The target is a NIF system FeS cluster assembly NifU N-terminal domain-containing protein from Archaea.

Target sequence: MSDDIVYSAIIDEHYQEPRNFGKIENPDEQIMETNPTCGDTIAMYVKIGEGKIKDIKYVAKGCLISVASASILSENVEGKSIETVMDMKKTDVLGNLGLTLGPAREKCALLSYDALIKMIKDYKSKNSQ

Starting minibinder: RRLRFYSRRFTRYYRLFRDFYERNRGTEAARNPLPVRFMVRHEKKDVGRPPSRKVETAEEFLDWFDSQ

Folding the sequences together gives this model.
């Protein structure tokens, strides 16, 4: 479909010029996740203040979809409350890419989301009420 | 309409974006902010400053750009 052409260009850019790529020196949380099927990896880092994501960075090694999805996700969650992030569904993340993906590519797309959710859960358990 | 001040890459993206919006008008897909964010970023890359008006939707981007 012609929709795929515009989203393919967006995906290519996020792969070639990923947003928020890198590390945070003193993060509030960090995590490393691996997709055991294809070996894609991501390390994610966040700073959280006033219940919001103040800074987010990641280092990703993997396929086009895994890197681009991490880049897009980082833009979507920067500045958002951790409660807003925890309310995100897998279908929201996949829908934001605008492409129809098969099951294997869906796992690539969700690596960063799974890492982020785990990381926020860890933060909440340490700093809960 | 005066795309000659923009890069070939931006011109290609603009055509893809306009075609996308025209095919998807009135649907949920046309409300996805990702293509609009992409277009604003590339317009700023070529010109060095943000659009003169606040642009948050595909319609707003196209209206602003056509008015230039």
């Amino acid at each position: 479909m012609s929709d795929d052409i515009v989203y393919s260009a967006i995906i290519d850019e996020h792969y070639q010029e990923p947003r928020n790529f890198g590390k945070i020196e003193n993060p509030d949380e960090q995590i490393m996740e691996t997709n055991p099927t294809c070996g894609d990896t991501i390390a994610m880092y966040v700073k959280i203040g006033e219940g919001k994501i103040k800074d987010i960075k990641y280092v990703a090694k993997g396929c086009l979809i895994s890197v681009a999805s991490a880049s897009i996700l980082s833009e979507n969650v920067e500045g958002k409350s951790i409660e807003t992030v925890m309310d995100m569904k897998k279908t929201d993340v996949l829908g934001n890419l605008g492409l129809t993906l098969g099951p294997a590519r869906e796992k690539c797309a969700l690596l960063s989301y799974d890492a982020l959710i785990k990381m926020i859960k860890d933060y909440k358990s340490k700093n809960s009420q | 309409r005066r795309l000659r001040f923009y890069s070939r890459r931006f011109t290609r993206y603009y055509r893809l974006f306009r075609d996308f919006y025209e095919r998807n008008r009135g649907t949920e897909a046309a409300r996805n902010p990702l293509p609009v964010r992409f277009m604003v970023r590339h317009e700023k890359k070529d010109v060095g400053r943000p659009p003169s008006r606040k642009v948050e939707t595909a319609e707003e981007f196209l209206d602003w750009f056509d008015s230039q």

Every structure here is a prediction, and each verdict on binding is computed from it rather than measured.

We begin with E28P/A29R, in a loop of the binder. E28 has no lasting contact with the target, and A29 only grazes target Y7. Predicted affinity is much higher, so this becomes the working design. R29 forms a salt bridge with target D4, rests against M1 and hydrogen-bonds to the backbone of G98. P28 makes no stable contact, so arginine is the likelier contributor, although the mutations arrive together.

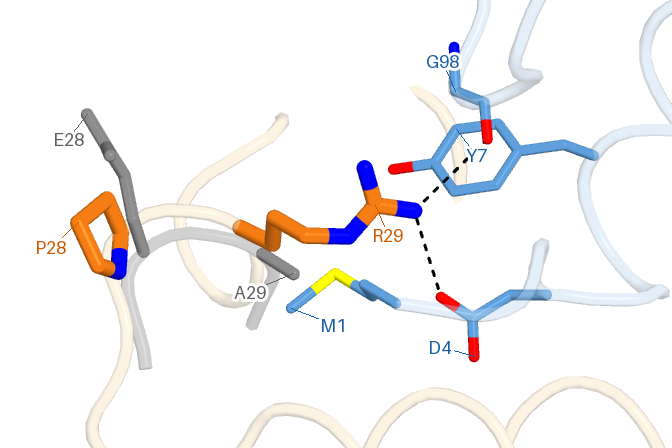
A29R and E28P near target M1, D4, Y7 and G98, with old side chains gray, new ones orange and target residues blue. The close-ups each come from a single predicted structure, whose polar contacts are dashed; the discussion ignores those that don't recur across predictions.

Next comes R29V/L34T, replacing that arginine and a leucine in helix 2 that sits against target Y7, I10 and I72. The pair comes out far behind in the prediction. V29 holds none of the arginine's contacts, while T34 keeps target I10 and I72 but loses Y7. Both the missing salt bridge and a hydroxyl on a greasy patch could be costly.

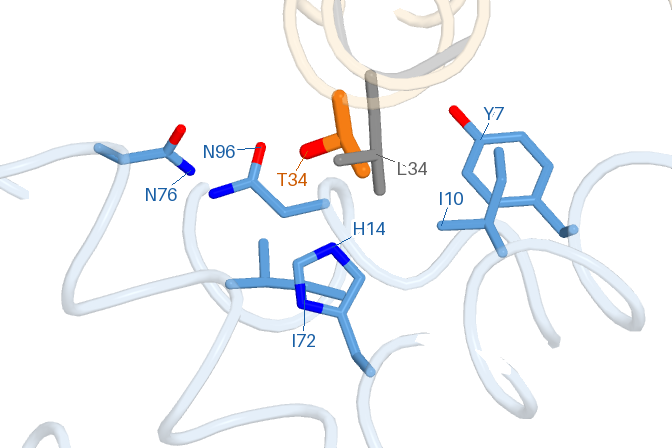
L34T among target Y7, I10, I72 and N96.

F5G/E43Y changes a loop residue and a helix 2 residue, neither in regular contact with the target. This step is predicted to improve binding, and we carry both mutations forward. The new residues don't engage the target either. Elsewhere, binder N32 gains a hydrogen bond to the backbone of target G95, and binder R41 trades target E75 for E17, but the contacts offer no clear explanation.

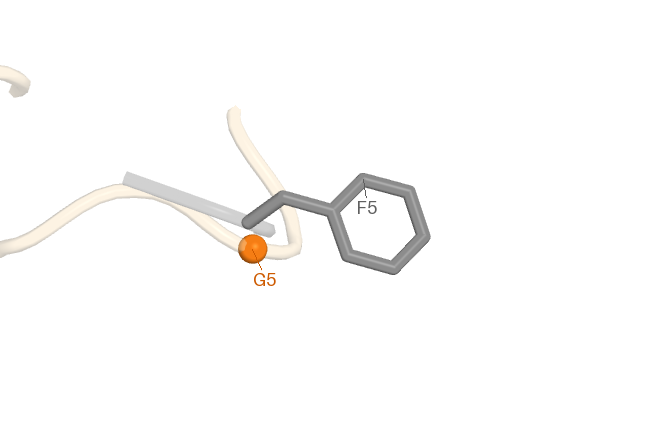
F5G, with no target residue near enough to draw.

Now take P35W, in helix 2, where the proline lies against target Y7 and I10. Predicted affinity is much lower. For all its size, tryptophan only skims those residues, and binder F20 and R23 in helix 1 shift from target D4 to D3. The large ring probably doesn't fit and nudges the binder out of place.

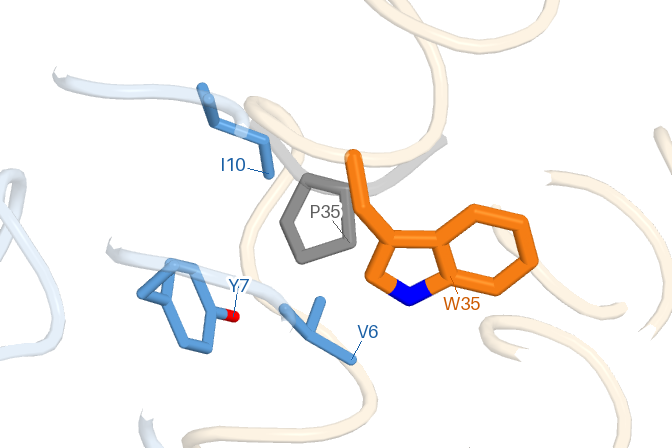
P35W beside target V6, Y7 and I10.

In F17A/R41D, the helix 1 phenylalanine just brushes target V6, while the helix 2 arginine forms salt bridges with target E13 and E17 and leans on the like-charged R19. The prediction puts this variant far behind. A17 still brushes V6, but D41 loses the bridges and sits near target E75. Repulsion between the acids is a plausible cause, though F17A may share the blame.

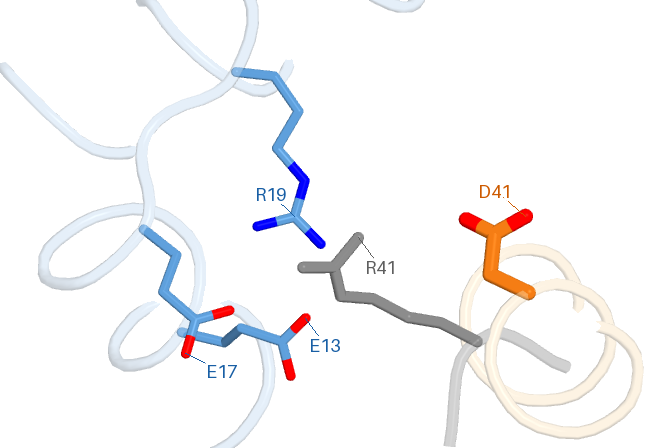
R41D with target E13, E17 and R19.

R23E reverses a charge in helix 1, where the arginine pairs with target D4 and hydrogen-bonds to the backbone of S2. It is predicted to impair binding severely. E23 still hydrogen-bonds to target S2 but lies close to D3, and binder F20 slips off target D4 and V6. This acidic end of the target appears to want a positive partner.

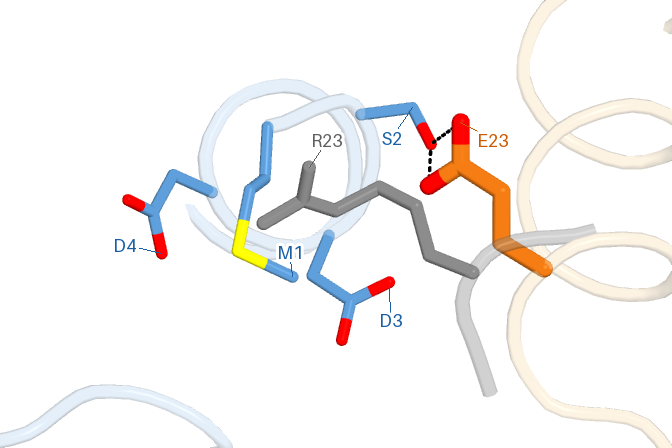
R23E alongside target M1, S2, D3 and D4.

With L34V we shorten the side chain that touches target Y7, I10 and I72. It comes out ahead in the prediction and joins the working design. Valine keeps I10 and I72 and exchanges Y7 for N96. The nearby binder loop adjusts: R29 settles against target Y7 and G98, and N32 leaves target Y7 and G95 to hydrogen-bond with N96. A smaller residue that is still hydrophobic may let this region seat better.

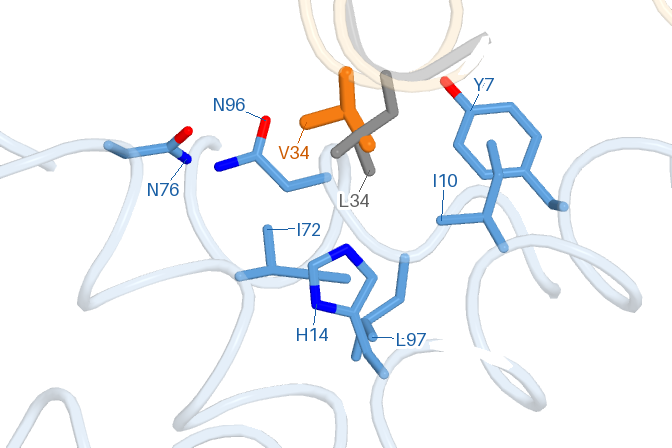
L34V surrounded by target Y7, I10, I72, N76 and N96.

R29A/V34A trims the arginine that meets target D4, Y7 and G98, and the valine that meets target I10, I72 and N96. Here predicted affinity is far lower. A29 only grazes Y7, and A34 hardly reaches I10 and N96. Methyl groups seem too short for these jobs, though we can't divide the loss between them.

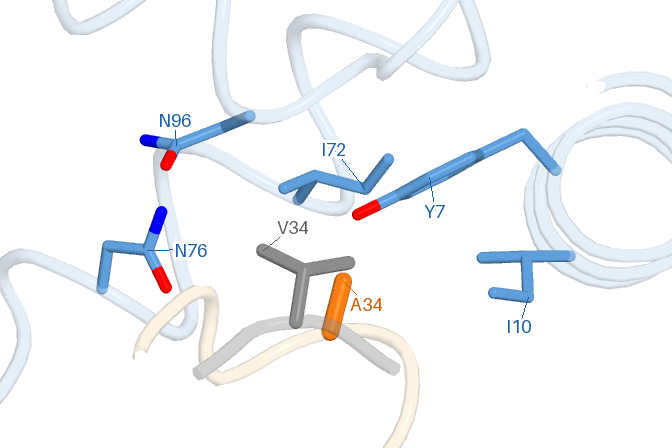
V34A facing target I10, I72 and N96.

The next step is Y13Q/R37Q. Binder Y13, in helix 1, rests on target A9; binder R37, in helix 2, lies along target E75 in a salt bridge and hydrogen-bonds to N76. This variant comes out behind in the prediction. Q37 preserves the hydrogen bond but gives up E75, and Q13 scarcely meets A9. Lost charge pairing, lost aromatic packing or both could account for it.

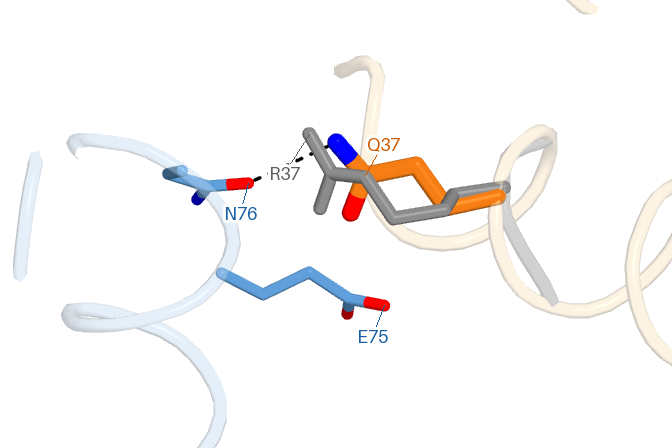
R37Q next to target E75 and N76.

What about R29N/F38K? Binder R29 holds target D4, Y7 and G98, and F38 in helix 2 covers target V6, A9, I10 and E13. The mutations are predicted to impair binding greatly. The binder can't be placed reliably, so we have no new contacts to read. Burying a lysine on a largely nonpolar surface would be expected to hurt, as would losing the arginine's reach.

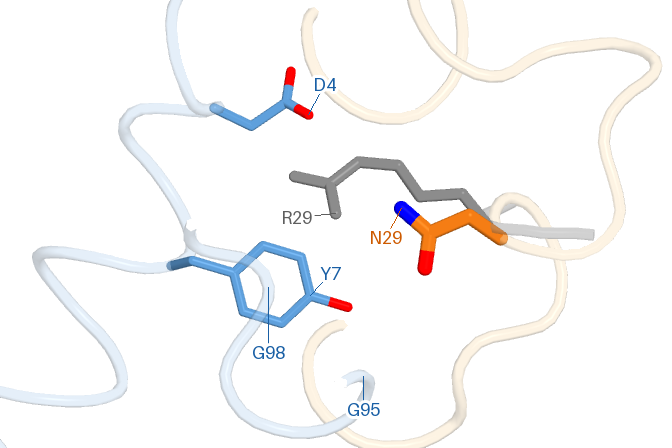
R29N laid onto the working design's pose, near target D4, Y7, G95 and G98.

N32D puts an acid in the binder loop, where asparagine hydrogen-bonds to target N96. Predicted affinity is about the same, and the working design keeps N32. Aspartate retains that bond and adds one to target Y7. Its similar shape probably lets it fill the same role, and the added bond brings no evident gain.

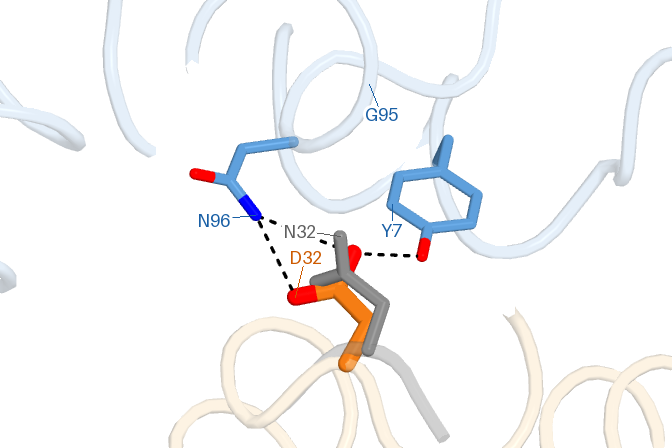
N32D with target Y7, G95 and N96.

F20Y/R41N alters both helices. Binder F20 lies across target D4, V6 and Y7, while binder R41 pairs with target E13 and leans on R19. The result is roughly level in the prediction, and neither mutation is kept. Y20 preserves the ring's contacts, whereas N41 loses the salt bridge and only skims target R19 and E75. Unless the mutations offset each other, that bridge looks dispensable. The loss with F17A/R41D may then reflect the added negative charge or the change at position 17.

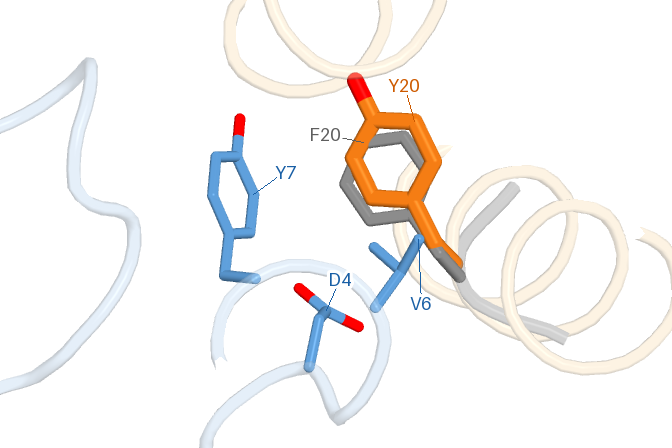
F20Y against target D4, V6 and Y7.

In F17L/R37E, we replace the ring that brushes target V6 and the arginine that engages target E75 and N76. This pair falls far behind in the prediction. L17 remains in slight contact with V6, E37 loses E75 and hardly reaches N76, and binder F38 comes off target V6 and A9. An acid is presumably a poor partner for E75, but F17L could matter too.

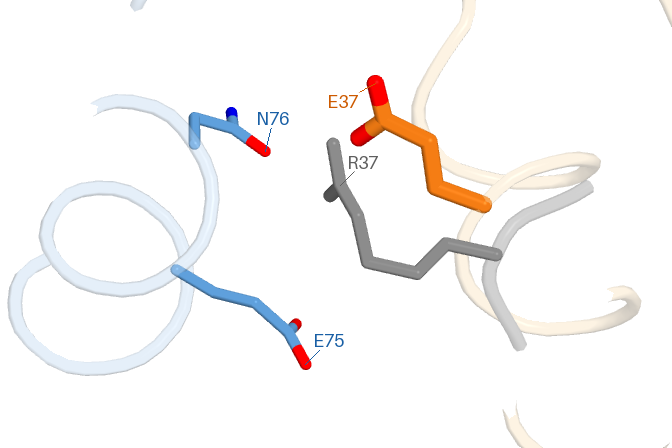
R37E opposite target E75 and N76.

F17Y, on its own, adds a hydroxyl to that same ring at the edge of target V6. Predicted affinity is much lower. Tyrosine touches V6 just as lightly, yet other contacts disappear: binder L16 with target V6, binder N24 with target D4, and the packing of binder R29 against target G98. The residue's own contacts don't explain this. Perhaps F17 helps position the binder's helices, which would also fit the losses in the steps containing F17A and F17L.

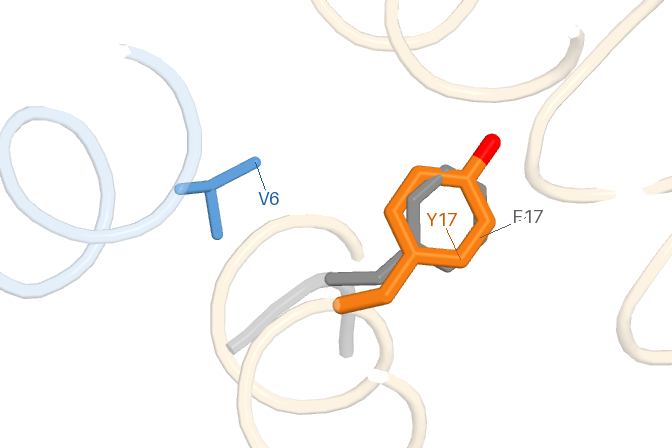
F17Y near target V6.

V36L enlarges a helix 2 residue that has no persistent contact with the target. Predicted binding is essentially unchanged, so we stay with valine. Leucine finds no partner on the target either, which probably explains why this conservative swap is tolerated.

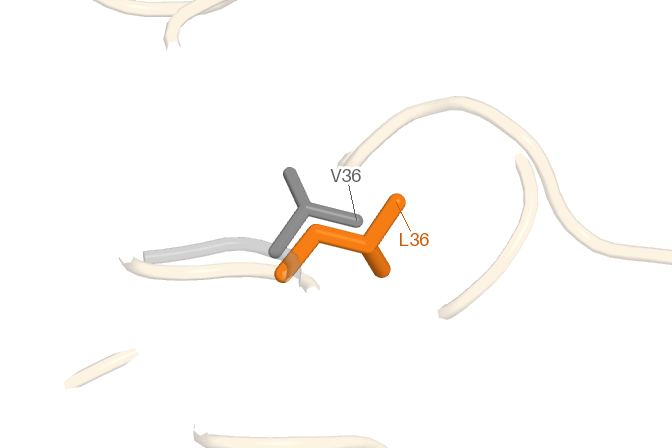
V36L, with no target residue within drawing range.

N24R/V34S changes the helix 1 asparagine that hydrogen-bonds to target D4 and the valine seated on target I10, I72 and N96. This step is predicted to impair binding sharply, and it yields no trustworthy arrangement of the complex. Serine may be too small and polar for that patch, and arginine may crowd binder R23 and R29 around target D4, but neither idea is tested separately.

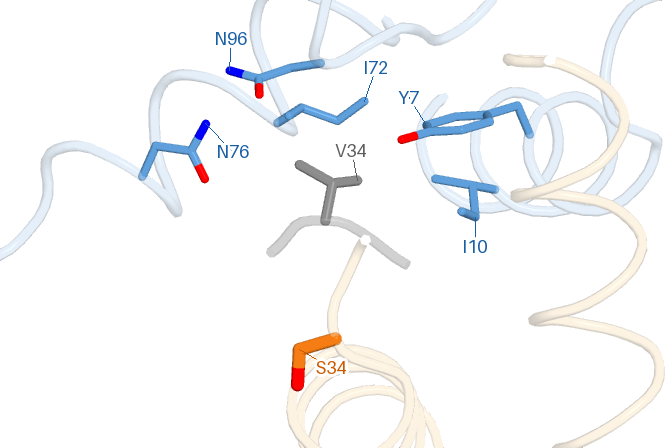
V34S laid onto the working design's pose, among target Y7, I10, I72 and N96.

The best design of the series is therefore the one carrying F5G/E28P/A29R/L34V/E43Y, with a confidently modelled interface and much higher predicted affinity than the start.

Its sequence: RRLRGYSRRFTRYYRLFRDFYERNRGTPRARNPVPVRFMVRHYKKDVGRPPSRKVETAEEFLDWFDSQ

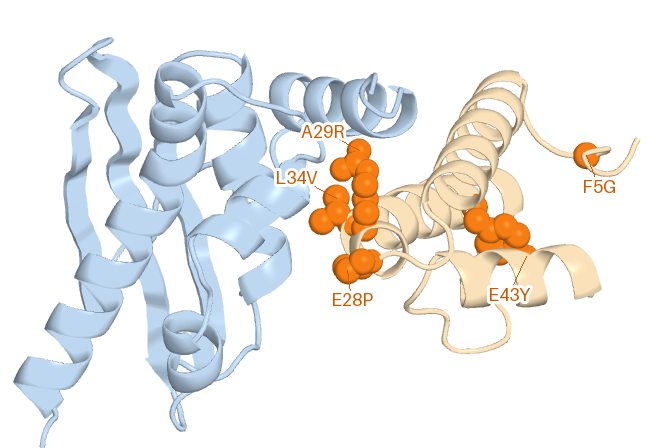
The whole final complex, with the target pale blue, the binder pale orange and side chains that differ from the start as orange spheres.

So what does this target want? The predictions favor nonpolar packing over target I5, V6, Y7, A9, I10 and I72. The binder supplies it with L16, rings at positions 13, 20 and 38, and compact residues at 34 and 35. Size matters: valine does better than leucine at 34, and proline far better than tryptophan at 35.

Around that patch, the predictions favor positive charges facing the target's acids: binder R23 and R29 at target D4, and binder R37 at target E75. Of these, only R23 is tested alone. Binder N24, N32 and H42 add hydrogen bonds to target D4, N96 and E13, respectively. There is some latitude for aspartate at binder position 32, leucine at 36, and tyrosine at 20 together with asparagine at 41.

In the binder, the predictions argue against an acid at 23 and, on the weaker evidence of paired mutations, against acids at 37 or 41, lysine at 38, and tiny or polar residues at 34. They also favor keeping F17, however little of the target it touches.